Engineer: The target is a Nudix hydrolase domain-containing protein from Bacteria candidate phyla.

Target sequence: MEIMNTTILIIGVVKKDNQVLLRKKLPGAGPYKELWYLFGGKIELEKEAPEEIIQKTIKEQAGIDVKMTQRFGWDTEIKPNEQGVETFYLYLDTLCEYISGELKPGPGIFYLEWADIEKLREYKLNPPSKKLFRRIGYLKD

Starting nanobody: QVQLQESGGGLVQPGGSLRLSCAASGSVSSILAMGWYRQPPGKQREWVATIFKTGRILYADSVKGRFAISRDNAKNTVYLQMNDLKPEDTAVYYCNALLRRGESWGQGTQVTVSS

Analyst: All structures and binding effects here are computational predictions, not laboratory measurements.

Engineer: Numbering each chain sequentially, what do Arg100Trp and Glu103Leu in the binder's CDR3 do?

Analyst: Predicted binding is greatly reduced. In the starting design, Arg100 forms a salt bridge with target Glu113 and lies against Tyr123, while binder Glu103 meets target Tyr32 and Glu34. The variant has no reliable placement, possibly because hydrophobic side chains suit these partly charged surfaces poorly.

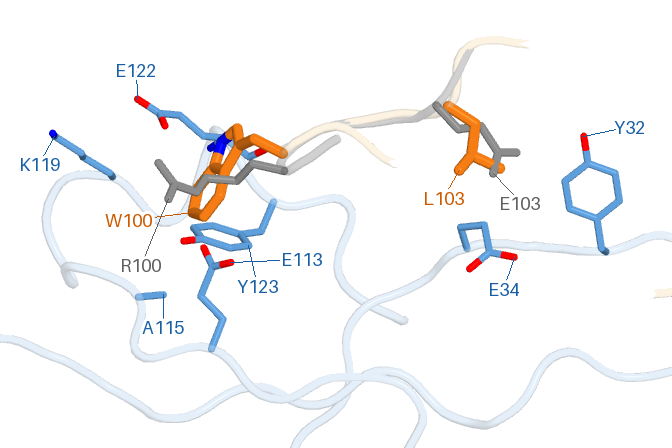
Arg100Trp and Glu103Leu overlaid on the starting pose near target Tyr32, Glu34, Glu113 and Tyr123, with old side chains gray, new ones orange and target residues blue. The close-ups each come from a single predicted structure, whose polar contacts are dashed; a bond that most other predictions lack is treated as absent in the text.

Engineer: What about Leu32Arg in CDR1, Thr50Arg in CDR2, and Leu98Trp and Arg100Asn in CDR3?

Analyst: This variant is predicted to bind far more weakly, with no dependable pose. Binder Leu32, Thr50 and Leu98 originally rest against target Tyr111, Phe110 and Lys24, respectively. Larger residues may crowd that patch, and asparagine cannot keep Arg100's salt bridge.

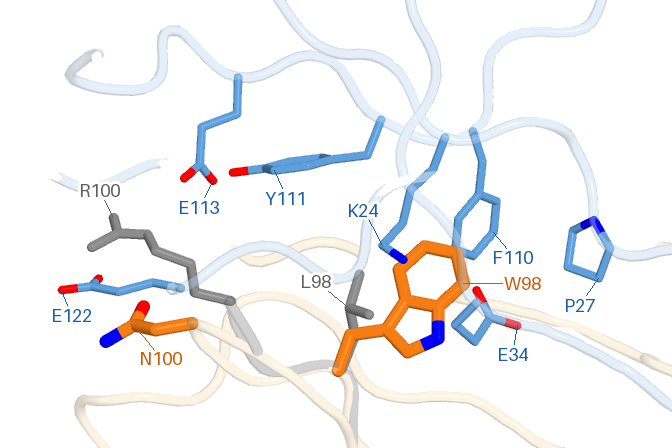
Leu98Trp and Arg100Asn overlaid on the starting pose near target Lys24, Phe110, Tyr111 and Glu113.

Engineer: And Leu99Lys with Arg101Ala, both in CDR3?

Analyst: Predicted binding is improved, and this becomes the working design. Where Arg101 leaned on target Glu122, Ala101 makes a backbone-to-backbone hydrogen bond with it. Binder position 99, previously without steady contact, only grazes target Trp36. Binder Leu32 also gains packing against Trp36, and Arg100 adds a salt bridge to target Glu122. The loop may sit better, though neither change can be credited alone.

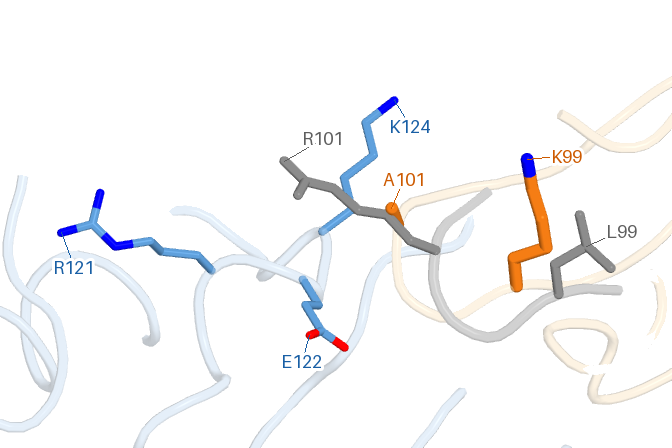
Arg101Ala and Leu99Lys with target Arg121, Glu122 and Lys124.

Engineer: How does Arg56Lys in CDR2 fare alongside Leu98Phe, Ala101Arg and Gly102Pro?

Analyst: Predicted affinity is much lower. Arg56 hydrogen-bonds to the target backbone at Ile109 and Phe110, whereas lysine merely brushes target Pro105. Phe98 reaches more target aromatics and Arg101 pairs with target Glu122, but the binder shifts. Its Trp47 loses target Phe110, and its Leu32 and Arg100 lose their contacts with target Trp36. Local gains seem unable to offset the wider disruption.

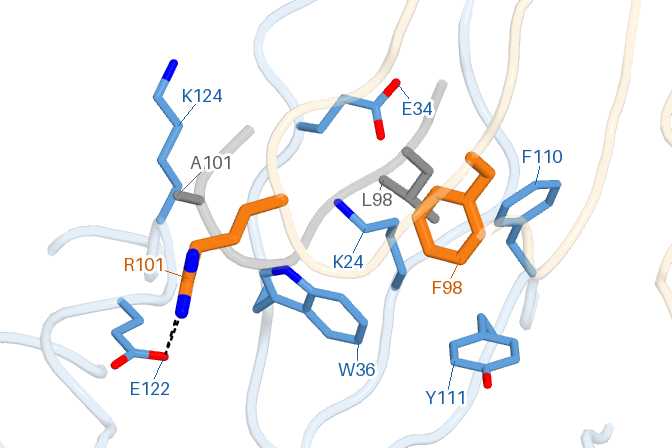
Leu98Phe and Ala101Arg with target Lys24, Trp36, Phe110, Tyr111 and Glu122.

Engineer: What happens with Thr50Leu, Phe52Ser, Leu58Gly and Glu103Asp?

Analyst: Predicted binding is about unchanged, so the working design stays. Leu50 still meets target Phe110, but Ser52 gives up most of phenylalanine's packing on target Phe110 and Tyr111, and Gly58 loses contact. Meanwhile, Asp103 gains a salt bridge to target Lys24. Losses and gains may be cancelling.

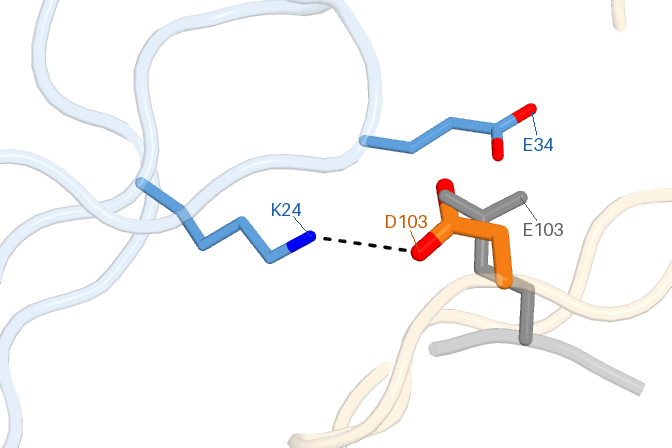
Glu103Asp with target Lys24 and Glu34.

Engineer: What do Leu32Trp and Arg100Tyr give?

Analyst: They are predicted to diminish binding sharply, leaving no trustworthy pose. In the working design, Leu32 fits against target Trp36 and Tyr111, while Arg100 pairs with target Glu113 and Glu122 and hydrogen-bonds to Tyr123. Tyrosine lacks the charge for those salt bridges, and tryptophan may be too bulky at 32.

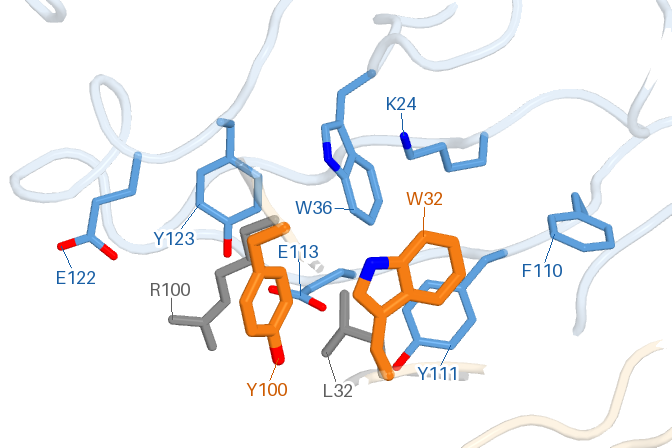
Arg100Tyr and Leu32Trp with target Trp36, Tyr111, Glu113, Glu122 and Tyr123.

Engineer: How about Phe52Leu and Gly102Asp?

Analyst: The pair is predicted to be strongly deleterious, and the binder's placement becomes uncertain. Phe52's ring ordinarily lies against target Phe110 and Tyr111, while Gly102 skims target Lys124. Leucine may cover the aromatics less well, and aspartate may restrict the loop or bring unwelcome charge.

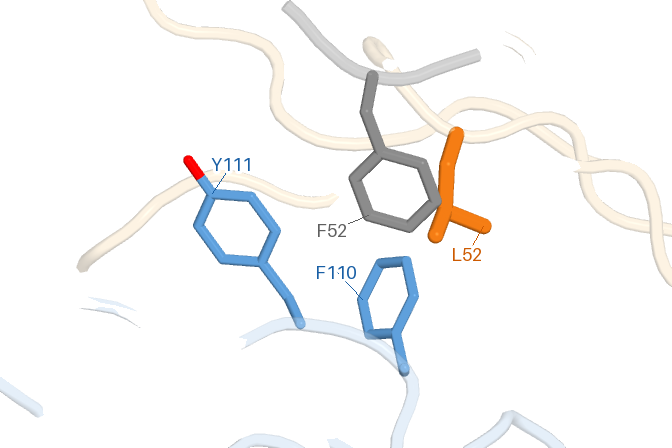
Phe52Leu with target Phe110 and Tyr111.

Engineer: And Ala33Gly, Ile57Thr, Lys99Leu and Ala101Arg?

Analyst: Together they are predicted to be neutral and are not kept. Binder positions 33 and 57 make no steady contact before or after, and 99 loses its faint touch on target Trp36. Arg101 trades alanine's backbone bond with target Glu122 for packing there and a hydrogen bond to target Arg121's backbone. Since this restores the starting residues at 99 and 101, lysine and alanine do not appear essential.

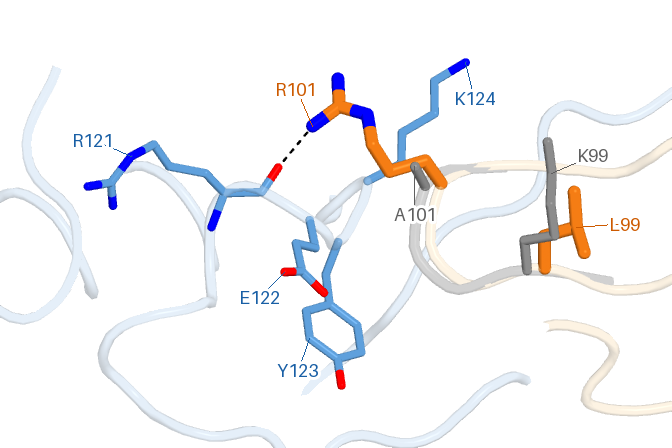
Ala101Arg and Lys99Leu with target Arg121, Glu122, Tyr123 and Lys124.

Engineer: What comes of Arg56Lys with Leu98Pro?

Analyst: Predicted binding is severely reduced, with no convincing complex. The changes remove the arginine that bonds to the target backbone and the leucine that rests on target Lys24 and Phe110. Lysine offers fewer hydrogen-bond donors, and proline may distort the base of CDR3; either could be responsible.

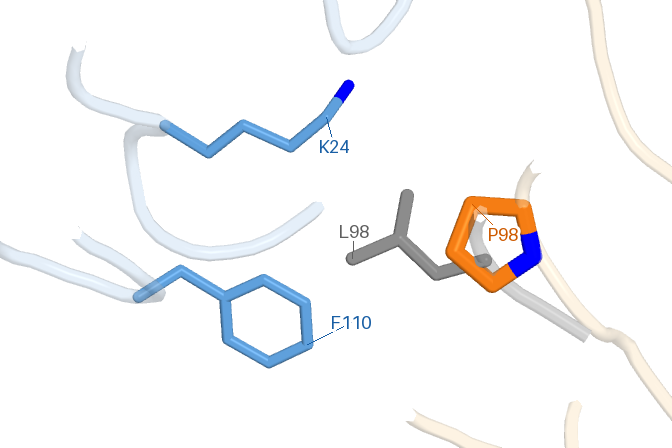
Leu98Pro overlaid on the working design's pose near target Lys24 and Phe110.

Engineer: What does Glu103Asp do by itself?

Analyst: It is predicted to boost binding greatly and joins the working design. Glu103 hardly touches target Glu34, whereas the shorter aspartate packs against it. Their like charges are close, however, and binder Arg100 loses its salt bridge to target Glu122, so the contacts don't explain the size of the gain. The result does suggest that the CDR2 changes accompanying Glu103Asp earlier were collectively costly.

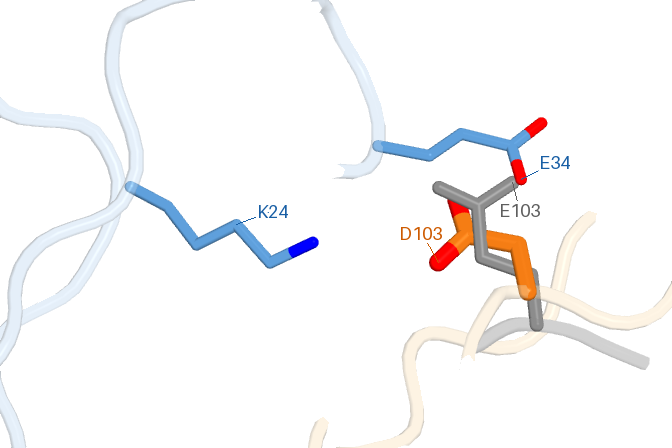
Glu103Asp beside target Lys24 and Glu34.

Engineer: How do Arg56Tyr and Ala101Ile compare with that?

Analyst: The variant is predicted to bind much more weakly and cannot be placed reliably. Arg56 lies against target Pro105 and bonds to the backbone of Phe110, an arrangement tyrosine may not reproduce. Branched isoleucine could also disturb Ala101's backbone bond with target Glu122.

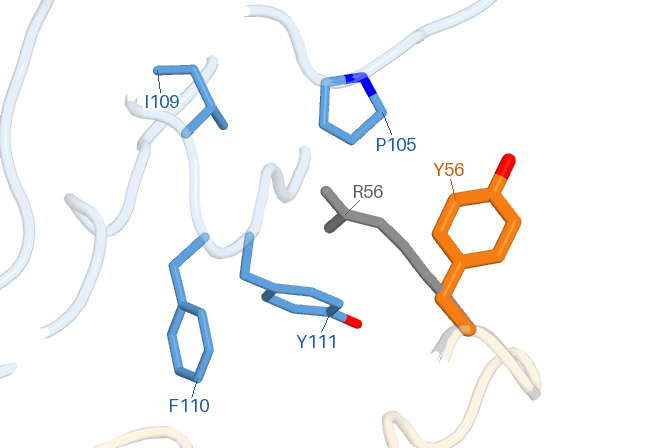
Arg56Tyr overlaid on the working design's pose near target Pro105, Ile109 and Phe110.

Engineer: What about Leu32Lys, Leu98Ile, Gly102Ala and Asp103Asn?

Analyst: Predicted affinity is lower. Lys32 gains a salt bridge to target Glu113 but loses leucine's packing on target Trp36. Ile98 keeps target Phe110 but loses Lys24, and binder Tyr37 leaves target Pro27. Position 102 stays peripheral, while Asn103 removes the like-charge pairing with target Glu34. The lost packing may outweigh these apparent electrostatic gains.

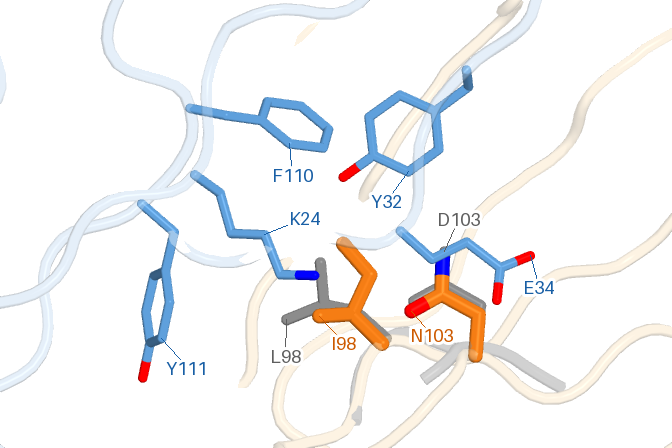
Asp103Asn and Leu98Ile with target Lys24, Tyr32, Glu34 and Phe110.

Engineer: And Ala33Gly, Lys53Arg, Ile57Lys and Leu98Met?

Analyst: This variant is predicted to bind more tightly, and all four changes carry forward. Met98 keeps leucine's contacts with target Lys24 and Phe110 and also reaches Tyr111, plausibly because its chain is longer and more flexible. The other three positions have no steady target contact before or after, so methionine is the likeliest contributor, though it isn't isolated.

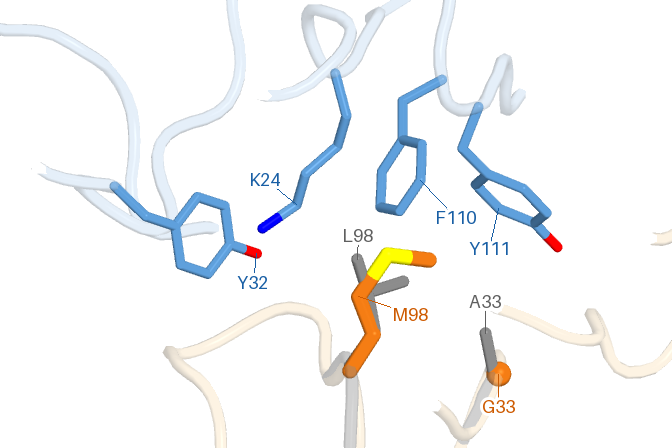
Leu98Met and Ala33Gly with target Lys24, Tyr32, Phe110 and Tyr111.

Engineer: What is the effect of Phe52Leu with Gly102Arg?

Analyst: Predicted binding is reduced. Leu52 retains target Tyr111 but loses Phe110, while Arg102, like glycine, only skims target Glu34 and Lys124. The missing aromatic ring is the more evident explanation.

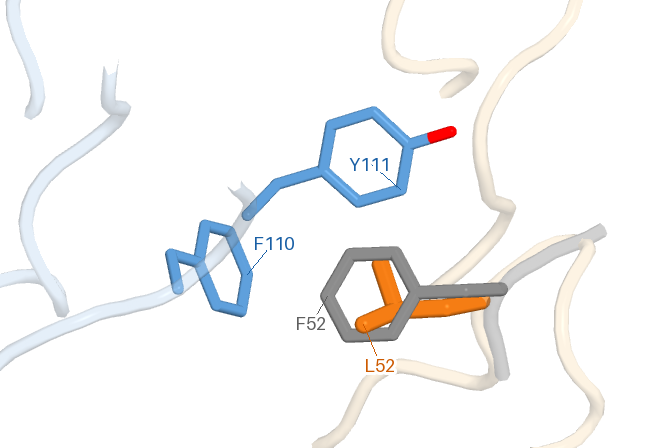
Phe52Leu beside target Phe110 and Tyr111.

Engineer: And Gly102Asn alone?

Analyst: Predicted binding is essentially unchanged, so glycine stays. Asparagine turns a glancing contact with target Lys124 into a hydrogen bond, and binder Arg100 regains its salt bridge to target Glu122. However, Asp103 loses the salt bridge to target Lys24 that it has in the current working design, which may even things out.

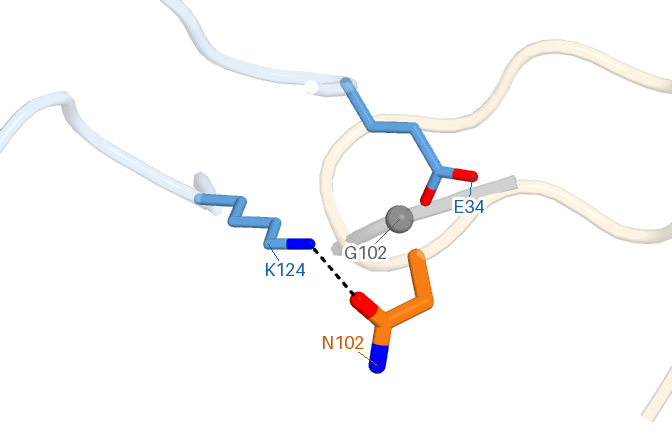
Gly102Asn with target Glu34 and Lys124.

Engineer: Which design comes out best overall?

Analyst: The working design carrying Ala33Gly, Lys53Arg, Ile57Lys, Leu98Met, Leu99Lys, Arg101Ala and Glu103Asp. Its predicted affinity is far higher than the starting design's, and its interface is modelled with confidence.

Final sequence: QVQLQESGGGLVQPGGSLRLSCAASGSVSSILGMGWYRQPPGKQREWVATIFRTGRKLYADSVKGRFAISRDNAKNTVYLQMNDLKPEDTAVYYCNAMKRAGDSWGQGTQVTVSS

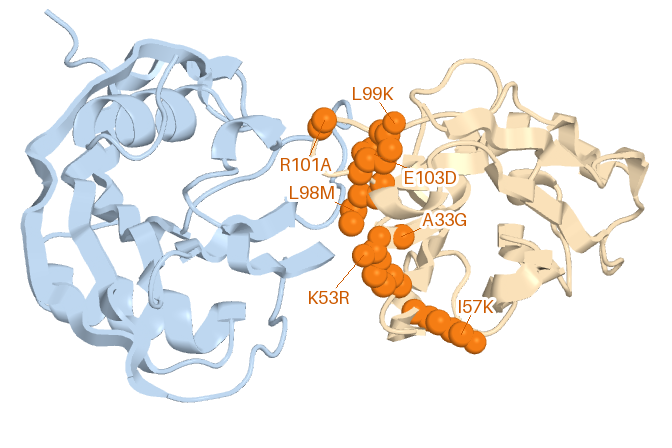
The whole final complex, with the target pale blue, the binder pale orange and side chains that differ from the start as orange spheres.

Engineer: What does this target want from a binder?

Analyst: The predictions favor close, largely hydrophobic cover over target Phe110 and Tyr111: an aromatic ring at binder position 52, leucines at 32 and 58, and flexible methionine at 98, supported by Trp47 and Thr50. The binder's framework residues Tyr37 and Trp105 add packing against target Tyr32.

Around that core, they favor arginine at 56 to hydrogen-bond with the target backbone, and arginine at 100 to engage target Glu113 and Tyr123. The clearest single preference is aspartate over glutamate at 103, where the final design meets target Lys24, Tyr32 and Glu34. Binder position 101 can accommodate alanine or arginine, and 102 glycine or asparagine.

They argue against replacing Arg56 or Arg100, shrinking Phe52, or putting bulky or charged residues at 32 and aromatics or proline at 98. Those cautions come from combined changes, so each residue's share of the predicted loss remains uncertain.